Antibody variants against sugar fermentation stimulation protein B

The starting design is an antibody Fv, with a heavy chain (HC) and a light chain (LC), modelled against sugar fermentation stimulation protein B (Ner-like protein) from Enterobacterales. All structures here, and every gain, loss or lack of effect, are computed estimates rather than measurements.

Target sequence: MNNVRNDWHQADIIAALRKRGTTLAAVSREAGLSSSTLANTLSRPWPKGEWIIANYLEIYPSEIWPSCYFDS

Starting design: VH: EVQLVESGGVLVKPGGSLKLSCAASGFTVSEYLMSWVRQTPEKRLEWVATIVRNGDIVYYTDDVKGRFTVSRDNARNNLFLQMSHLRSEDTGIYYCSRSKKGRFPAFWGRGTTLTVSS VL: DIQMTQSPTSLSVSVGETVTITCRISENIYNLLAWYQQKEGKSPQLLVYAADKLADGVPSRFSGSGSGTQYSLKINSLQSEDFGNYYCQHNLGLPRTFGGGTKVEIK

Structure prediction before any mutation:
Amino acid sequence: MNNVRNDWHQADIIAALRKRGTTLAAVSREAGLSSSTLANTLSRPWPKGEWIIANYLEIYPSEIWPSCYFDS
Amino acid sequence: EVQLVESGGVLVKPGGSLKLSCAASGFTVSEYLMSWVRQTPEKRLEWVATIVRNGDIVYYTDDVKGRFTVSRDNARNNLFLQMSHLRSEDTGIYYCSRSKKGRFPAFWGRGTTLTVSS
Amino acid sequence: DIQMTQSPTSLSVSVGETVTITCRISENIYNLLAWYQQKEGKSPQLLVYAADKLADGVPSRFSGSGSGTQYSLKINSLQSEDFGNYYCQHNLGLPRTFGGGTKVEIK
Repeated sequence: MNNVRNDWHQADIIAALRKRGTTLAAVSREAGLSSSTLANTLSRPWPKGEWIIANYLEIYPSEIWPSCYFDS
Repeated sequence: EVQLVESGGVLVKPGGSLKLSCAASGFTVSEYLMSWVRQTPEKRLEWVATIVRNGDIVYYTDDVKGRFTVSRDNARNNLFLQMSHLRSEDTGIYYCSRSKKGRFPAFWGRGTTLTVSS
Repeated sequence: DIQMTQSPTSLSVSVGETVTITCRISENIYNLLAWYQQKEGKSPQLLVYAADKLADGVPSRFSGSGSGTQYSLKINSLQSEDFGNYYCQHNLGLPRTFGGGTKVEIK
């Protein structure tokens, strides 16, 4: 039986940020974006938004979205 | 107290191999992004490699890819940099670091000096 | 790759003067920029992260500013312990790069 790790669910990303004392809206504003920009990015591919979110989680985007980084 | 102590830097001839160690205390290395950063004799800082928290993935700068390998010993709380095919351009002070405040290297060790020379 | 250009390369200043160091980046890095100080014989120390946030224990005479592709570190009323090298670093992607450094030395 193979146990394949999948991309994080959007809810897990949000929860992980909250456990670190922040929110997607706060992270978006700190990046110089509108409060909603990073939340909207979770539903549409935007590689730089992924790097921003991953920075605040103190990990790399490939840990959150392995499908985007290991299929190439 | 967070503490990082690098060791193993010596004089090595071009083409040689060497393994650097980083002993960590005050935190568990597998819980953080850990990096190797080097400083050239000209005082430039160059990122070398970063190992992700669980050790599944290591990112390398292009210049060292295929020659350097990062590994971790979780039982001893150590980080390693295995180097081969060393060049004179690899000369420098090698620091290990722990990320904080995002992915920035915030806690740095004292460094260990590698000289690659004939 | 994201290119980082740090200026000036060196400064010769007296205690009490105000210093500004600039980092220009080839593309928007969304405030994912840090500043480091390295005193002679020591390892680098984080001063500023996220463009304008002071790291713990850093004196208030240091401040970071900027956005987009240009960021600055300012040292108001420079003290004798502030001499050394200063570096910027981005954290938006790979490769992770540092600016070339600025040496701040006594006049």

Numbering runs sequentially along each chain, and residues without an HC or LC label belong to the target. The LC lies over two helices, with LC Y30 against A31, L33, K48 and I52, LC E27 forming a salt bridge with K48, and LC N91 hydrogen bonding to N55. The HC covers the adjoining loop, E58 to Y60, where HC L33, T50, V52 and Y59 gather around the Y60 ring. HC R103, in CDR-H3, stretches between helix and loop. Each mutant is compared with the parent sequence, the highest-ranking design at that point.

The HC R103A mutant is predicted to bind far better. The arginine lay along W51, N55 and E58 to Y60, hydrogen bonding to the backbone of W51, A54 and I59. Alanine touches only N55 and E58 and has a backbone hydrogen bond with N55. Nearby, HC T50 gains a hydrogen bond to Y60 and HC K100 a salt bridge with E58. Burying a long, charged side chain may have cost more than its contacts repaid. R103A enters the parent sequence.

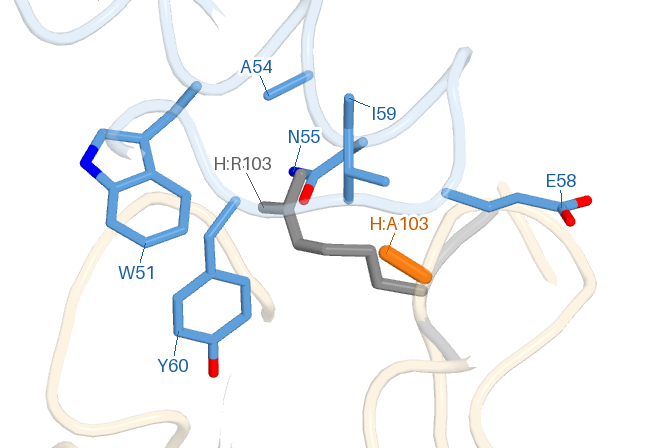
HC R103A near target W51, N55, E58 and Y60, with the old side chain in gray, the new one in orange and target residues in blue. Only one of the repeated predictions is pictured each time, with dashes for its possible hydrogen bonds; some don't hold up in repeat predictions, and the text doesn't count them.

LC L92D ranks far worse. The leucine, in CDR-L3, rests against target K48, and with aspartate the complex can no longer be placed reliably. An acid beside a lysine might seem attractive, but lysine also has a long hydrocarbon stem, which leucine probably suits better. The change is dropped.

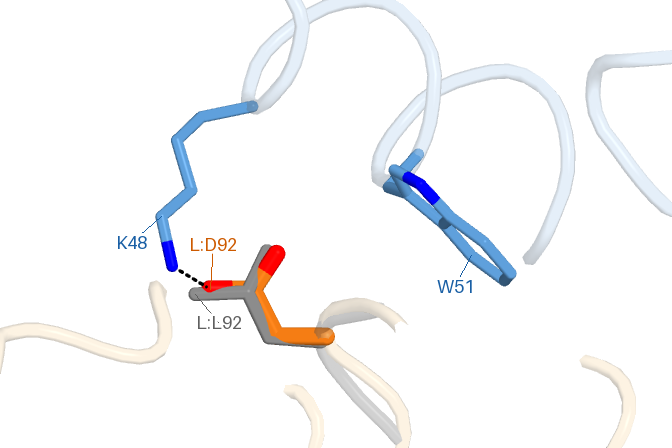
LC L92D beside target K48 and W51.

The calculation favors HC G102R. Glycine only grazed N55 and E58, whereas arginine forms a salt bridge with target E30 and both lies against and hydrogen bonds to Y56. LC K53 also comes into contact with E30. This CDR-H3 position appears to offer a long, basic side chain an acidic partner. G102R joins R103A in the parent sequence.

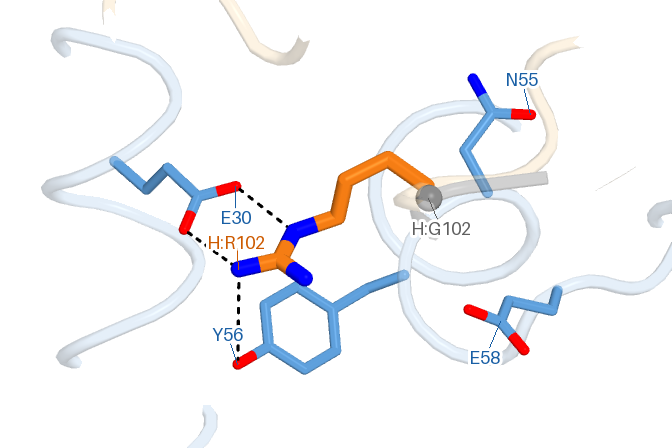
HC G102R among target E30, N55, Y56 and E58.

LC L94V ranks about level with the parent sequence. Valine touches target W51 and Y60 just as leucine does, so a smaller aliphatic group seems sufficient against these rings. Leucine stays.

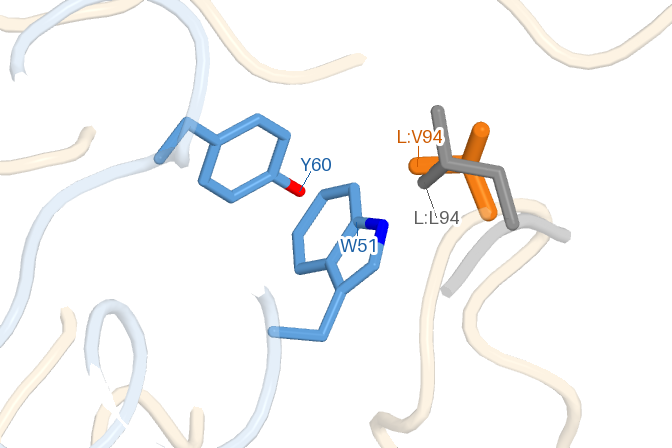
LC L94V with target W51 and Y60.

With LC Y30D, predicted binding is far worse. The CDR-L1 tyrosine covers a largely nonpolar patch formed by target A31, L33, K48 and I52, and the mutant yields no dependable model of the complex. A short, charged side chain is presumably a poor substitute for a broad ring here, and tyrosine is retained.

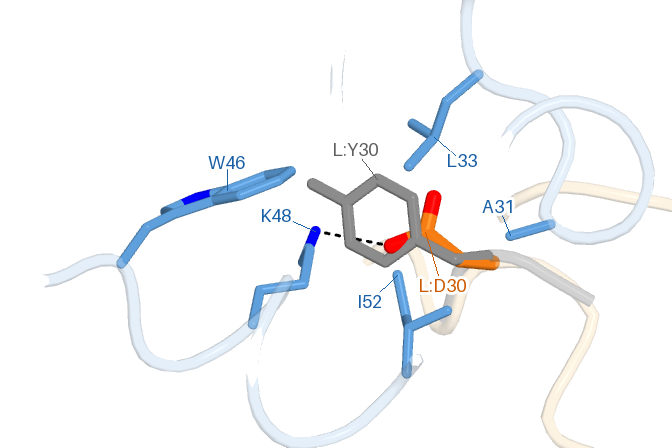
LC Y30D at target A31, L33, W46, K48 and I52.

HC L33G is strongly disfavored by the calculation. The CDR-H1 leucine sits against target E58, I59 and Y60, while glycine makes no consistent contact. HC R53 picks up E63, but the HC K100 salt bridge with E58 and a hydrogen bond from LC R96 to N55 both disappear. Removing the side chain probably leaves a gap over the loop and loosens its surroundings. Leucine remains.

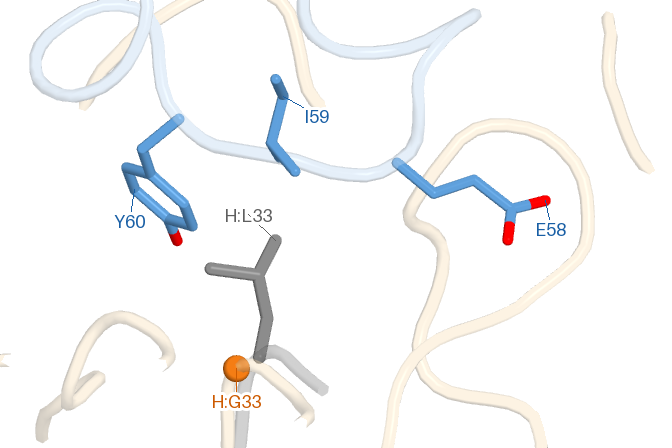
HC L33G facing target E58, I59 and Y60.

HC R102D is predicted to bind far worse. Aspartate still touches target Y56, but the hydrogen bond to it is gone, as are the salt bridge with E30 and the LC K53 contact there. The reversal puts a negative charge near a glutamate, which likely adds repulsion to the lost attraction. It is not carried forward.

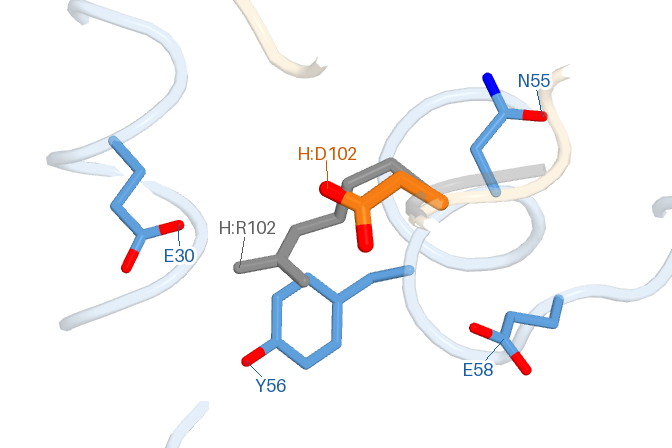
HC R102D near target E30, N55, Y56 and E58.

At the same position, HC R102Y ranks worse. Tyrosine keeps the contact with target Y56, though not the hydrogen bond to it, and replaces the E30 salt bridge with a hydrogen bond. The order of arginine, then tyrosine, then aspartate suggests that charge matters, since all three touch Y56. The parent sequence keeps arginine.

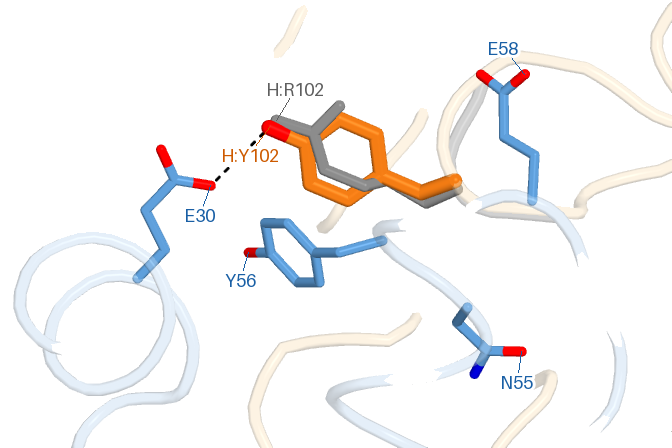
HC R102Y with target E30, N55, Y56 and E58.

HC T50I makes little difference to predicted binding. Isoleucine preserves the CDR-H2 contact with target Y60 but lacks threonine's hydrogen-bonding hydroxyl. Hydrogen bonds from LC R96 to Y60 and HC Y59 to S62 are also lost, along with the LC L94 contact with Y60, while LC N31 reaches A31. The added nonpolar surface may offset these losses. Threonine is kept.

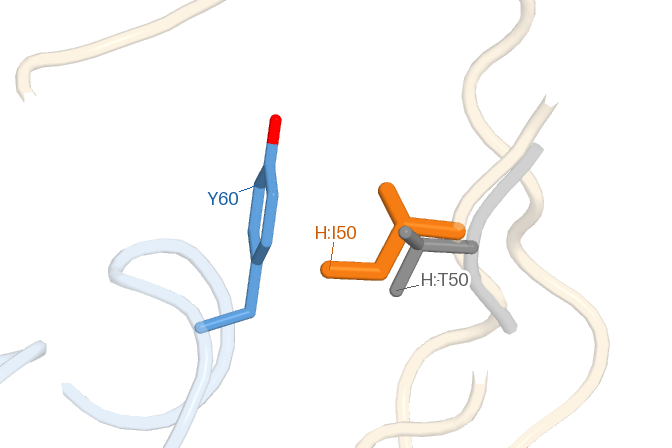
HC T50I next to target Y60.

The LC L92F mutant is disfavored. Phenylalanine touches target K48, as leucine did, and extends to I52, but LC Y30 loses its own contact with K48. The ring may be crowding that neighbor. Leucine therefore stays, having ranked above both a charged and a bulkier replacement.

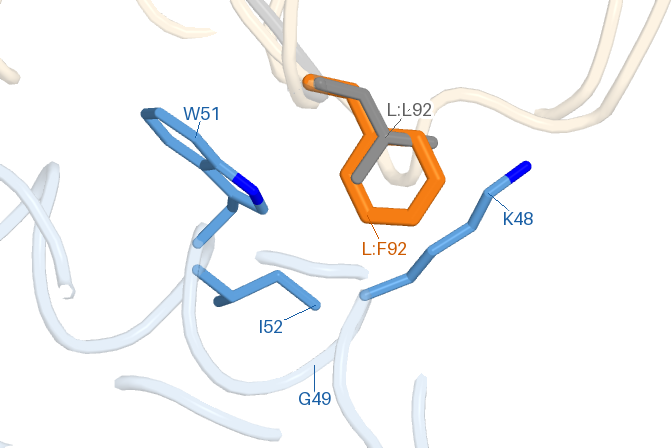
LC L92F alongside target K48, G49, W51 and I52.

LC N91Y is predicted to bind worse. Asparagine hydrogen bonds to target N55 through both side chain and backbone, whereas tyrosine merely leans on it. HC A103 and LC N31 gain contacts, but HC K100 loses its E58 salt bridge and HC R102 its hydrogen bond to Y56. A compact amide seems the better partner for the N55 amide, and asparagine is retained.

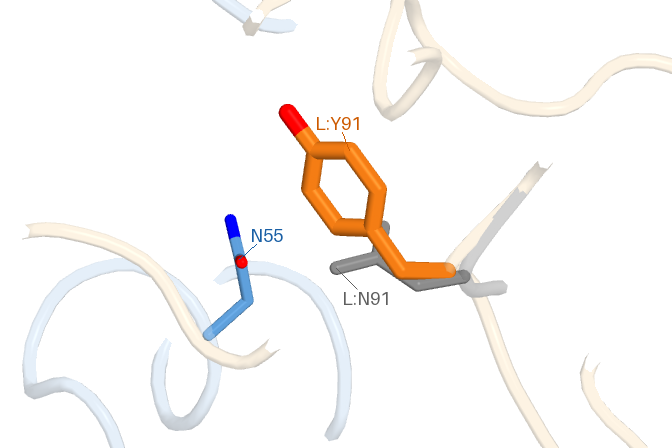
LC N91Y at target N55.

A mutant combining HC V52L/K100G with LC L94I ranks better. HC L52 meets target Y60 as valine did, and LC I94 keeps W51 but lets go of Y60. Glycine at HC 100 gives up the salt bridge with E58. HC K101 also loses a backbone hydrogen bond to E58, while HC A103 regains contact with it. These contacts do not explain the gain, and no single change can be credited. All three enter the parent sequence.

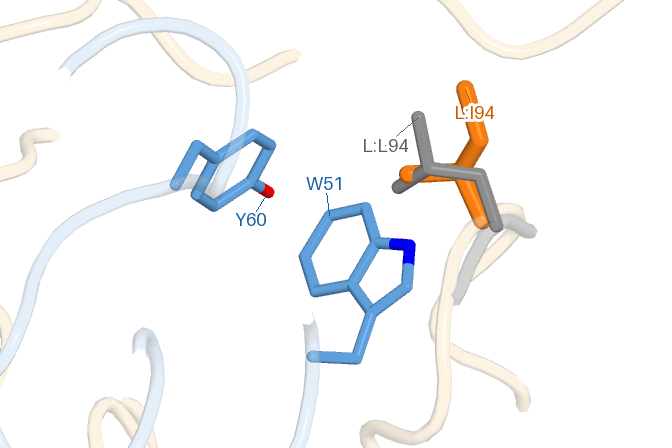
LC L94I with target W51 and Y60.

The calculation is essentially indifferent to HC V29I. Neither residue at this CDR-H1 position makes lasting contact with the target, so the extra carbon has no evident role in the interface. Valine stays.

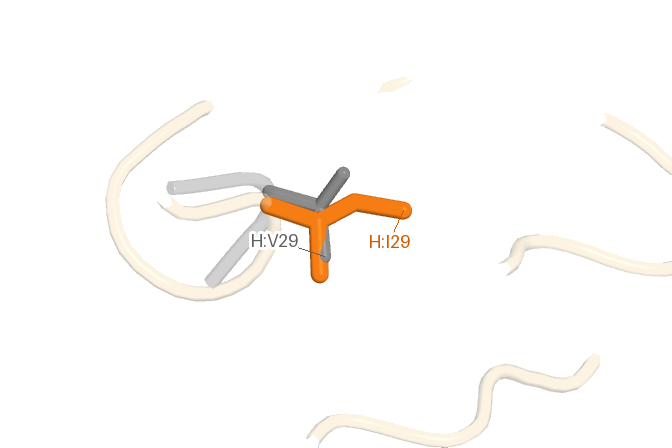
HC V29I, with no target residue close enough to draw.

HC L33Y/K101P/A103R ranks far worse. HC Y33 keeps target I59 and Y60 and trades E58 for a hydrogen bond to E63, while proline, like the lysine before it, only brushes E58. The restored arginine spreads across W51 and E58 to Y60, hydrogen bonding to N55, Y60 and the I59 backbone. Meanwhile HC T50 loses Y60 altogether and HC R53 loses I59. Crowding by arginine would agree with the R103A result, but the larger tyrosine or the stiffer proline could also contribute. None is adopted.

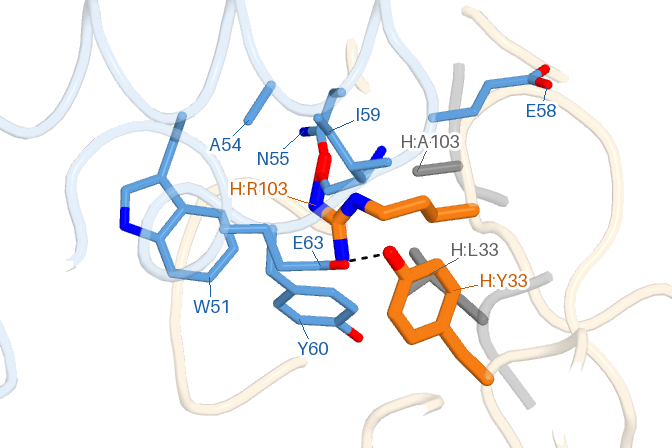
HC A103R and HC L33Y among target W51, N55, E58, I59, Y60 and E63.

For HC S30N, predicted binding is about unchanged. Both small polar residues stay clear of the target, and although LC I94 now touches Y60, the ranking shows no benefit. Serine remains.

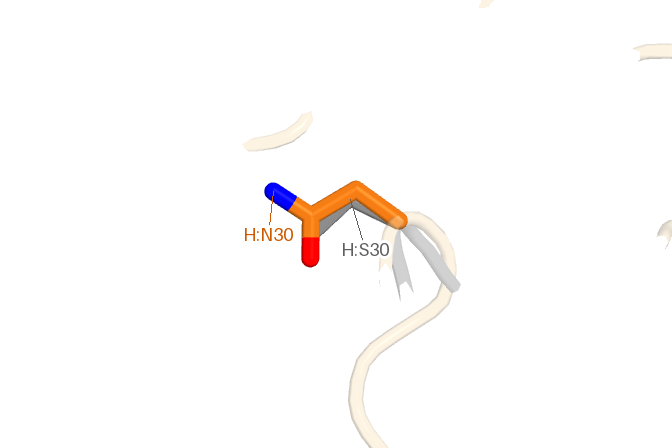
HC S30N, with no target residue near enough to show.

The calculation disfavors HC T50L/Y59L combined with LC G93L. Both HC leucines still touch target Y60, but the hydrogen bonds from HC T50 to Y60 and HC Y59 to S62 are lost. LC L93 rests on W51, which glycine hardly reached. Elsewhere HC L33 loses E58 and Y60, and HC A103 loses E58. The same hydrogen bonds were lost without penalty in HC T50I, so a poorer fit over the loop is a likelier cause, though it cannot be assigned to one change. The parent sequence stands.

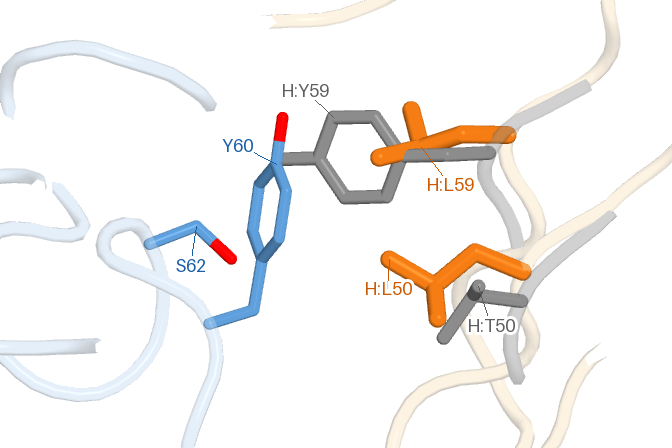
HC Y59L and HC T50L beside target Y60 and S62.

HC P105F ranks much the same as the parent sequence. Neither proline nor phenylalanine at this CDR-H3 position holds a contact with the target. LC I94 gains Y60 and LC R96 gains W51, while HC A103 loses E58, with no clear net effect. Proline is kept.

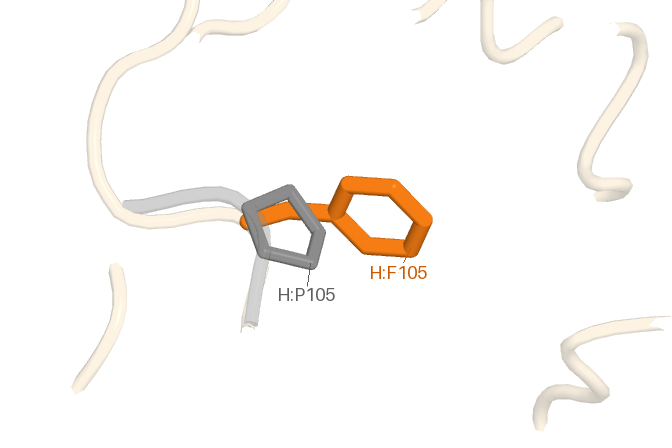
HC P105F, with no target residue within drawing range.

The best design overall carries HC V52L/K100G/G102R/R103A and LC L94I. It ranks far better than the starting design, and its interface is modelled with confidence.

Final design: VH: EVQLVESGGVLVKPGGSLKLSCAASGFTVSEYLMSWVRQTPEKRLEWVATILRNGDIVYYTDDVKGRFTVSRDNARNNLFLQMSHLRSEDTGIYYCSRSGKRAFPAFWGRGTTLTVSS VL: DIQMTQSPTSLSVSVGETVTITCRISENIYNLLAWYQQKEGKSPQLLVYAADKLADGVPSRFSGSGSGTQYSLKINSLQSEDFGNYYCQHNLGIPRTFGGGTKVEIK

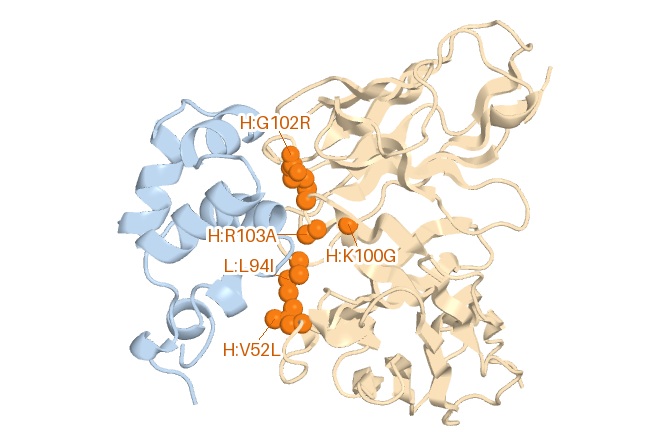
The whole final complex, with the target in pale blue, the binder in pale orange and side chains that differ from the start as orange spheres.

Against this target, the predictions favor nonpolar cover on two patches. Target A31, L33, W46, K48 and I52 suit an aromatic ring at LC 30, with leucine at LC 92 against K48. The E58 to Y60 loop suits leucine at HC 33, with HC T50, L52 and Y59 around Y60. Between the patches, N55 is best served by asparagine at LC 91 and by alanine rather than arginine at HC 103, while E30 and Y56 favor the length and positive charge of arginine at HC 102. Modest aliphatic swaps are tolerated at HC 50 and LC 94, and the changes tried away from the interface offer no predicted gain.

The calculations argue against acids at LC 30, LC 92 and HC 102, against removing the HC 33 side chain, and against aromatic rings at LC 91 or LC 92. They also caution against choosing a residue for the extent of its contacts, since shrinking the well-connected HC R103 brings the largest predicted improvement.